Engineer: The target is a calcium binding protein from Streptomycetaceae. Its site combines a helical face of acidic and hydrophobic residues with neighbouring strands and a loop.

Target: MRALGRAELEALIAEATVDAYGEDEELTGLFTMIEESLAVPFGTTVLGVEVIVRGVDLAQDGRIVALCSRGTARQRIGILELPMPTPAPDGVEWIEAYRHWSR

Starting nanobody: EVQLVESGGGLVQPGRSLTLSCAASGFTFTIAKMGWYRQAPGKQRELVAAIFLHKTEYADSVKGRFTISRDNAKNSIYLQMNSLRPEDTALYYCALTLEGWDPWDEDDIDYWGQGTQVTVSS

Analyst: Every structure and binding effect here is computed, not measured. Numbering runs sequentially along each chain rather than following an antibody scheme.

Engineer: In the binder's CDR1 loop, Ile31 rests against target Leu58. Would p.Ile31Phe likely compromise the binder's hold?

Analyst: Unlikely; the predicted hold tightens greatly. Phe31 keeps target Leu58 and adds Asp24, Leu27, Thr28, Gln60 and Gly62. The larger ring probably fills a hollow between helix and strands. This becomes the working design.

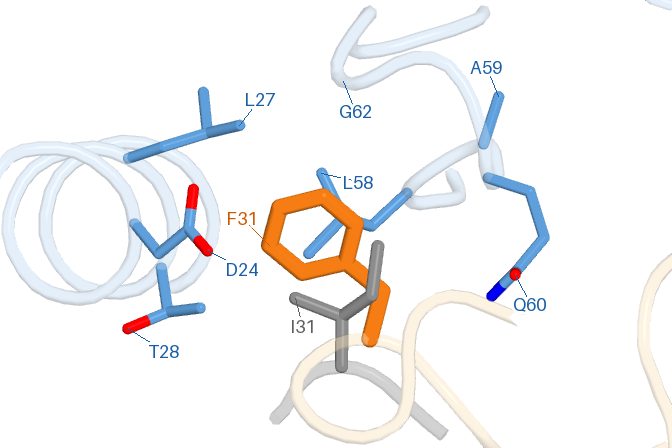
p.Ile31Phe near target Leu27, Leu58 and Gln60, with the old side chain gray, the new orange and target residues blue. Each close-up shows one of several predicted models, with close polar atoms joined by dashes; the text goes by what most predictions agree on, which may be fewer bonds.

Engineer: Binder Thr30 grazes target Asp24 and Thr28, CDR2's Leu53 meets target Thr28 and Phe31, and CDR3's Asp108 has no steady partner. Is p.Thr30Ile + p.Leu53Val + p.Asp108Glu a weaker or stronger binder?

Analyst: Stronger, the predictions suggest. Ile30 lies against target Asp24, Glu25 and Thr28, Val53 keeps target Phe31, and Glu108 forms a salt bridge with target Arg74. Binder Phe52 gains target Leu58, while binder Trp101 gains target Arg54 and Ser69. Added nonpolar surface and a longer acid may both help, though their contributions are not separated. All three edits join the working design.

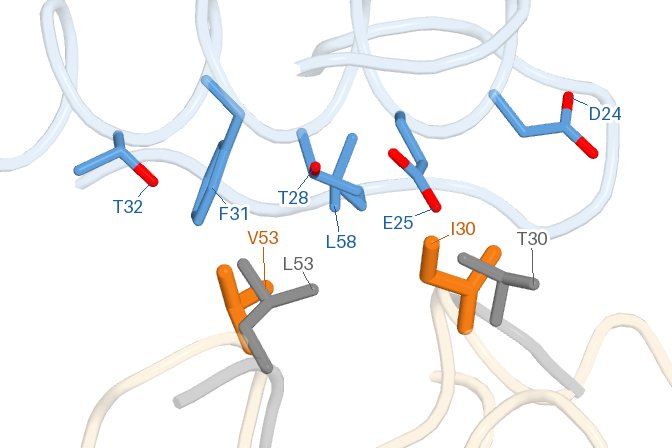
p.Leu53Val and p.Thr30Ile near target Asp24, Glu25, Thr28 and Phe31.

Engineer: CDR3's Gly100 brushes target Asp57 and Arg76. Is the effect of p.Gly100Glu on affinity positive, negative, or null?

Analyst: Predicted to be strongly negative. No reliable binding arrangement emerges, perhaps because this spot has little room for a side chain.

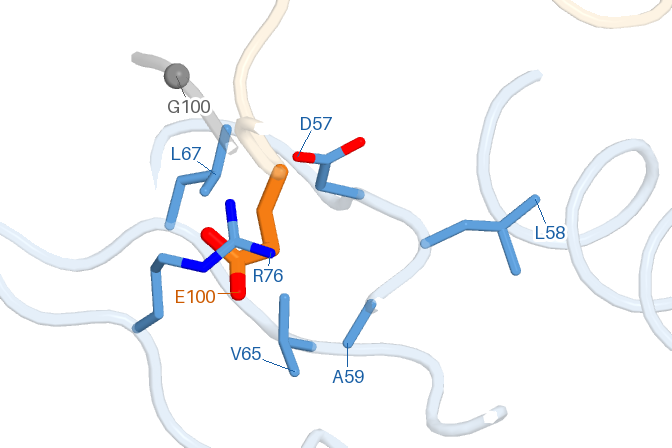
p.Gly100Glu overlaid on the earlier pose, near target Asp57 and Arg76.

Engineer: Does p.Gly100Val, replacing that same lightly touching glycine, undermine what the working design does well?

Analyst: Yes, it badly undermines predicted binding, and the binder's placement is uncertain. Since charged and nonpolar replacements both suffer, glycine's smallness or backbone freedom probably matters.

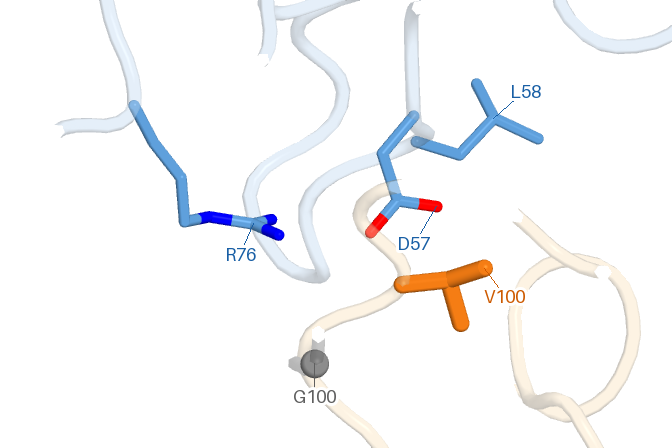
p.Gly100Val overlaid on the earlier pose, near target Asp57 and Arg76.

Engineer: CDR1's Thr28 makes a backbone hydrogen bond to target Gln60. Say whether p.Thr28Phe hurts or helps binding.

Analyst: It is predicted to hurt greatly, leaving no dependable docking position. A backbone bond alone doesn't explain that; the ring may be too bulky here.

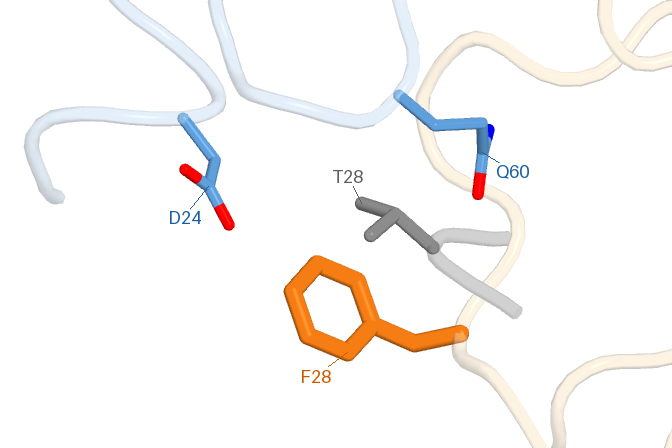
p.Thr28Phe overlaid on the earlier pose, near target Asp24 and Gln60.

Engineer: Binder Phe27 skims target Gln60, which also bonds to binder Thr28 and touches CDR3's Leu98. With p.Phe27Thr + p.Thr28Gln + p.Leu98Ser, would the complex be more or less stable?

Analyst: Much less stable, as modelled. All three still contact Gln60, Thr27 by a hydrogen bond, and binder Val53 gains target Thr28, but the bridge to target Arg74 disappears. Removing two hydrophobic side chains may unsettle the binder's loops.

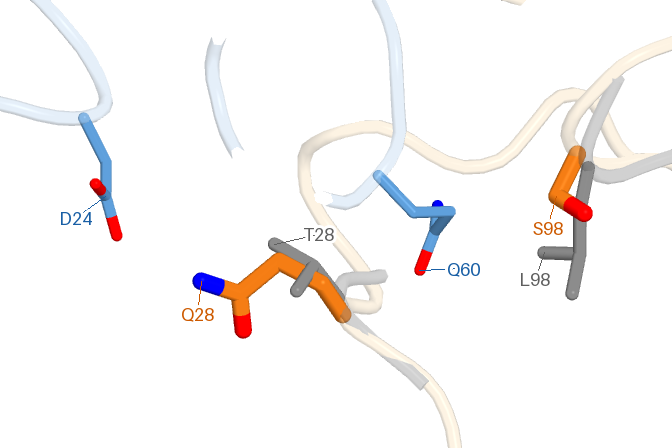
p.Thr28Gln and p.Leu98Ser near target Asp24 and Gln60.

Engineer: CDR1's Lys33 forms a salt bridge with target Asp57. Would p.Lys33Ile likely compromise the hold?

Analyst: Yes, a severe loss is expected, with no trustworthy fit. Isoleucine cannot pair with the acid, suggesting that this charge pair anchors the binder.

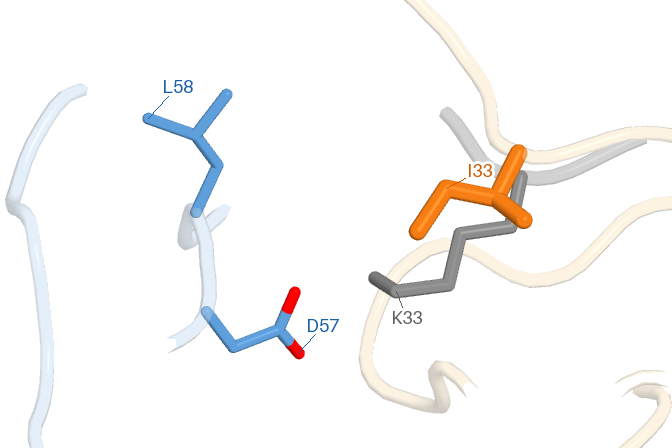
p.Lys33Ile overlaid on the earlier pose, near target Asp57 and Leu58.

Engineer: Binder Ile30 lies on the helix, binder Phe31 occupies the hollow, and Phe52 in CDR2 meets target Phe31 and Leu58. Is p.Ile30Arg + p.Phe31Tyr + p.Phe52Arg a weaker or stronger partner?

Analyst: Weaker, by prediction. Arg30 keeps only target Asp24, Tyr31 hydrogen-bonds to that same acid, and Arg52 pairs with target Glu35. Binder Val53 and His54 also gain helix contacts, but these additions may not repay the lost nonpolar packing.

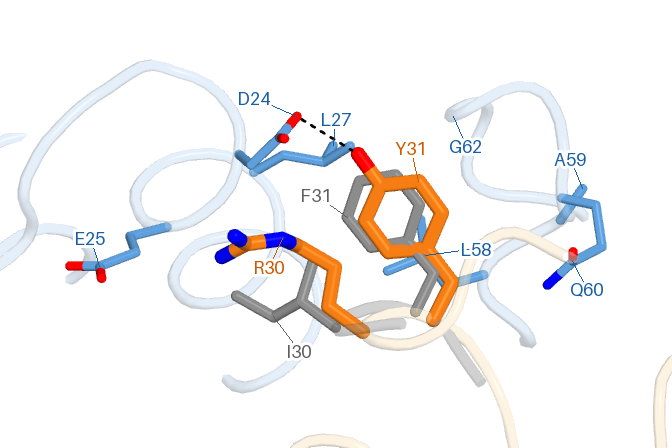
p.Phe31Tyr and p.Ile30Arg near target Asp24, Glu25 and Leu58.

Engineer: CDR3's Trp101 spreads across target Arg54, Leu67, Cys68, Ser69 and Arg74. Is the effect of p.Trp101Arg on affinity positive, negative, or null?

Analyst: Negative, as computed. Arg101 only grazes target Asp57, and binder Glu108 loses its bridge. A positive side chain probably suits this arginine-flanked patch less than a broad ring does.

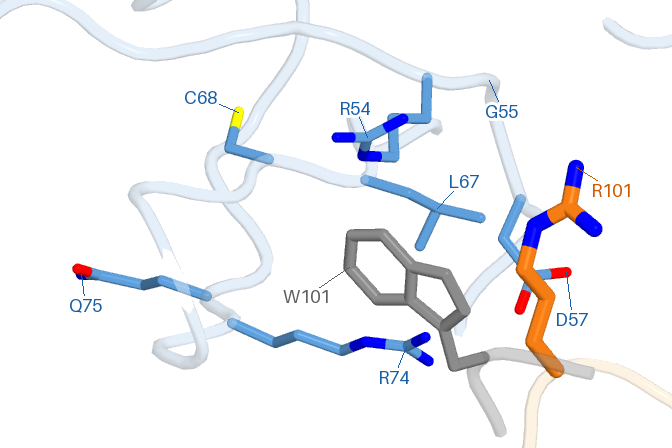
p.Trp101Arg near target Arg54, Leu67 and Arg74.

Engineer: Binder Phe31 sits in the hollow, while Leu98 and Glu99 touch target Gln60 and Arg76 respectively. Does p.Phe31Thr + p.Leu98Gly + p.Glu99Asp undermine the working design?

Analyst: Yes, predicted binding falls sharply. Asp99 gains a salt bridge to target Arg76 and hydrogen bonds, but Thr31 keeps only target Leu58 and Gly98 scarcely reaches Gln60. Binder Thr28 loses its backbone bond, and Trp101 some contacts. The lost packing plausibly outweighs the polar gains.

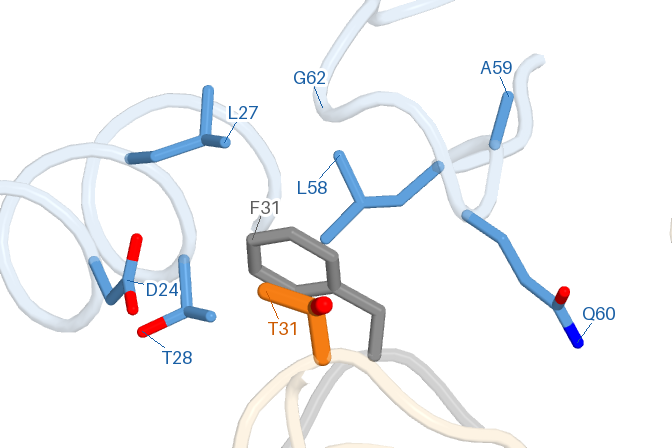
p.Phe31Thr near target Leu27, Leu58 and Gln60.

Engineer: Back at binder Thr28, with its backbone bond to target Gln60, say whether p.Thr28Tyr hurts or helps.

Analyst: It hurts predicted binding greatly, and no convincing arrangement appears. As with phenylalanine, an aromatic ring seems hard to accommodate.

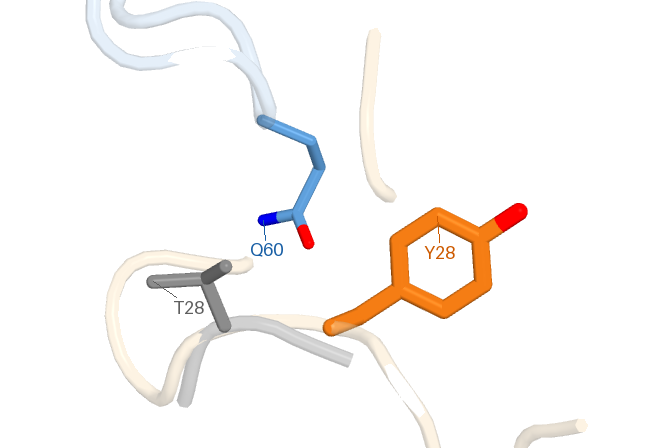
p.Thr28Tyr overlaid on the earlier pose, near target Gln60.

Engineer: Binder Thr28, Phe31 and Glu99 meet the target's Gln60, hollow and Arg76 respectively. Would p.Thr28Ser + p.Phe31Tyr + p.Glu99Trp make the complex more or less stable?

Analyst: Far less stable, by prediction. Ser28 retains the backbone bond and Tyr31 hydrogen-bonds to target Asp24, while Trp99 hardly meets Arg76. These modest contact changes don't explain so large a drop.

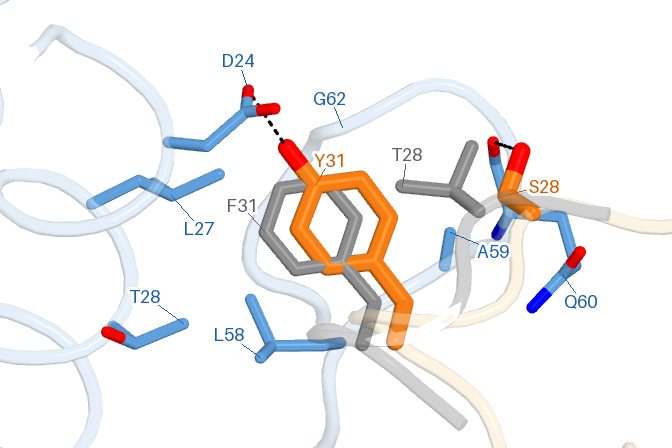
p.Phe31Tyr and p.Thr28Ser near target Asp24, Leu58 and Gln60.

Engineer: Binder Phe31 and Glu99 have those same contacts, and CDR3's Asp102 has no lasting one. Would p.Phe31Ile + p.Glu99Asp + p.Asp102Gly likely compromise the hold?

Analyst: Yes, the expected hold is far weaker, with no clear placement. Giving up the Phe31 ring is a plausible cause, though the CDR3 edits may contribute.

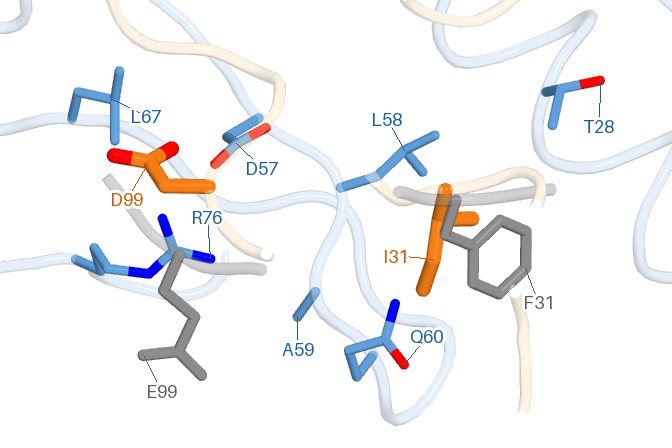
p.Phe31Ile and p.Glu99Asp overlaid on the earlier pose, near target Leu58 and Arg76.

Engineer: Binder Phe52 leans on target Phe31 and Leu58. Is the p.Phe52His variant a weaker or stronger partner?

Analyst: Apparently neither, as modelled. His52 keeps target Phe31, so a smaller ring may suffice. Binder Glu99 loses target Arg76, and binder Lys33 comes near that like-charged arginine, without evident net cost. The working design keeps Phe52.

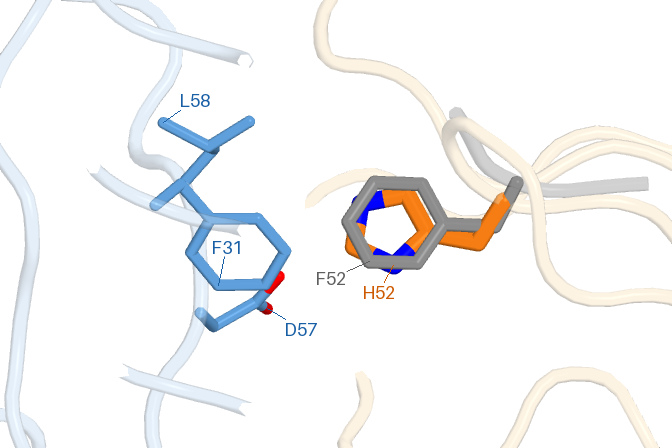
p.Phe52His near target Phe31, Asp57 and Leu58.

Engineer: Binder Glu99 rests on target Arg76. Is the effect of p.Glu99Tyr on affinity positive, negative, or null?

Analyst: The predicted effect is negative, although binder Tyr99 and Gly100 both gain backbone hydrogen bonds to Arg76. An acid probably complements that positive charge better.

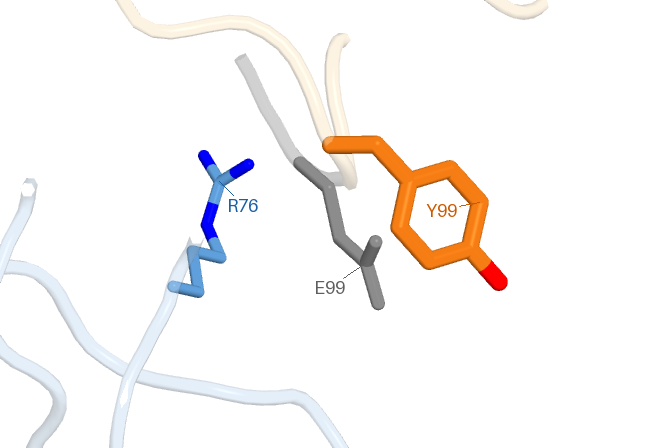
p.Glu99Tyr beside target Arg76.

Engineer: Binder Phe27 skims target Gln60, binder Phe31 fills the hollow, and CDR2's Lys55 pairs with target Glu35. Does p.Phe27Arg + p.Phe31Ile + p.Lys55Gly undermine the working design?

Analyst: Yes, computed binding drops steeply, and the docking is unresolved. Removing a well-packed ring and a salt bridge together could account for it.

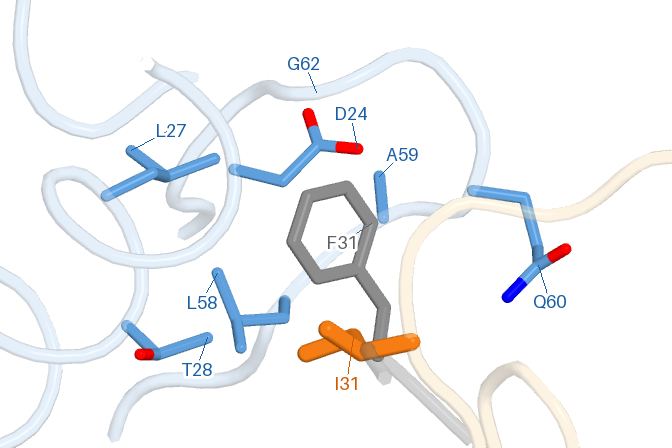
p.Phe31Ile overlaid on the earlier pose, near target Leu27 and Leu58.

Engineer: Binder Phe31 and Phe52 share target Leu58, and binder Glu99 meets target Arg76. Say whether p.Phe31Gly + p.Phe52Arg + p.Glu99Phe hurts or helps.

Analyst: It is expected to hurt severely. No credible fit emerges, perhaps because both rings covering the target's hydrophobic patch are gone.

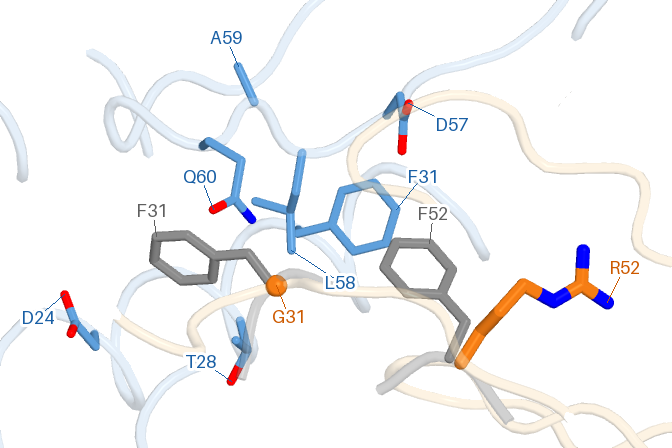
p.Phe31Gly and p.Phe52Arg overlaid on the earlier pose, near target Phe31 and Leu58.

Engineer: Binder Trp101 covers the target strands around Leu67. With p.Trp101Val, would the complex be more or less stable?

Analyst: Less stable, the predictions say. Val101 reaches only Leu67, while binder Glu99 and Glu108 lose their arginine partners. Hydrophobicity without tryptophan's breadth seems insufficient.

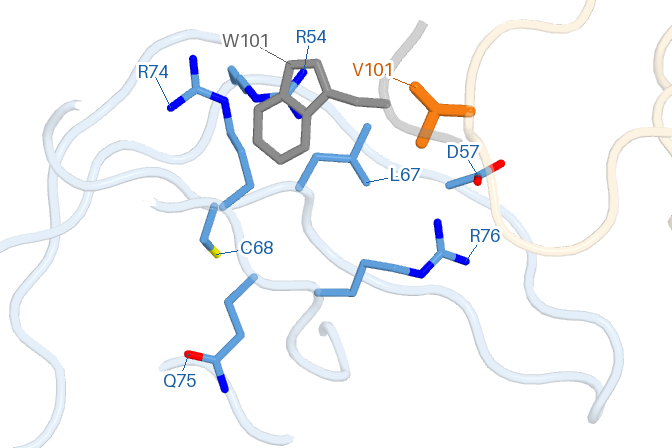
p.Trp101Val near target Arg54, Leu67 and Arg74.

Engineer: Binder Phe31 spans the hollow from target Asp24 to Gly62. Would p.Phe31Leu likely compromise the hold?

Analyst: Yes, the modelled hold weakens. Leu31 keeps target Leu27, Leu58 and Gln60 but loses Asp24, Thr28 and Gly62, though binder Val53 picks up target Thr28. Like isoleucine, leucine probably underfills the space.

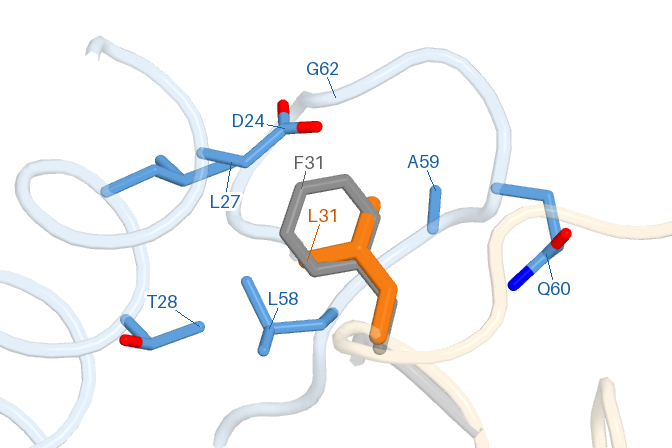
p.Phe31Leu near target Leu27, Leu58 and Gln60.

Engineer: Which design comes out best overall?

Analyst: The one carrying p.Thr30Ile + p.Ile31Phe + p.Leu53Val + p.Asp108Glu. It is predicted to bind far better than the start, with moderate confidence in its interface.

Final sequence: EVQLVESGGGLVQPGRSLTLSCAASGFTFIFAKMGWYRQAPGKQRELVAAIFVHKTEYADSVKGRFTISRDNAKNSIYLQMNSLRPEDTALYYCALTLEGWDPWDEDEIDYWGQGTQVTVSS

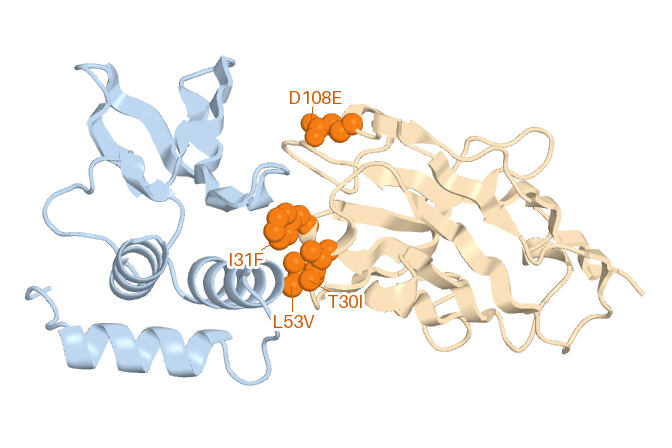
The final complex, with the target pale blue, the binder pale orange and changed side chains as orange spheres.

Engineer: What does this target want from a binder?

Analyst: The predictions favor two broad aromatic anchors: binder Phe31 between target Leu27, Leu58 and Gln60, and binder Trp101 across the strands. They also favor complementary charges, with binder Lys33 and Lys55 facing target Asp57 and Glu35, and binder Glu99 and Glu108 facing target Arg76 and Arg74. Binder position 52 accepts phenylalanine or histidine, and nonpolar Ile30 and Val53 cover the helical face, although those two, like Lys55 and Glu108, are never assessed alone.

In the binder, the predictions argue against aromatic rings at 28, replacing Gly100, shrinking either anchor, and trading nonpolar packing for extra polar bonds.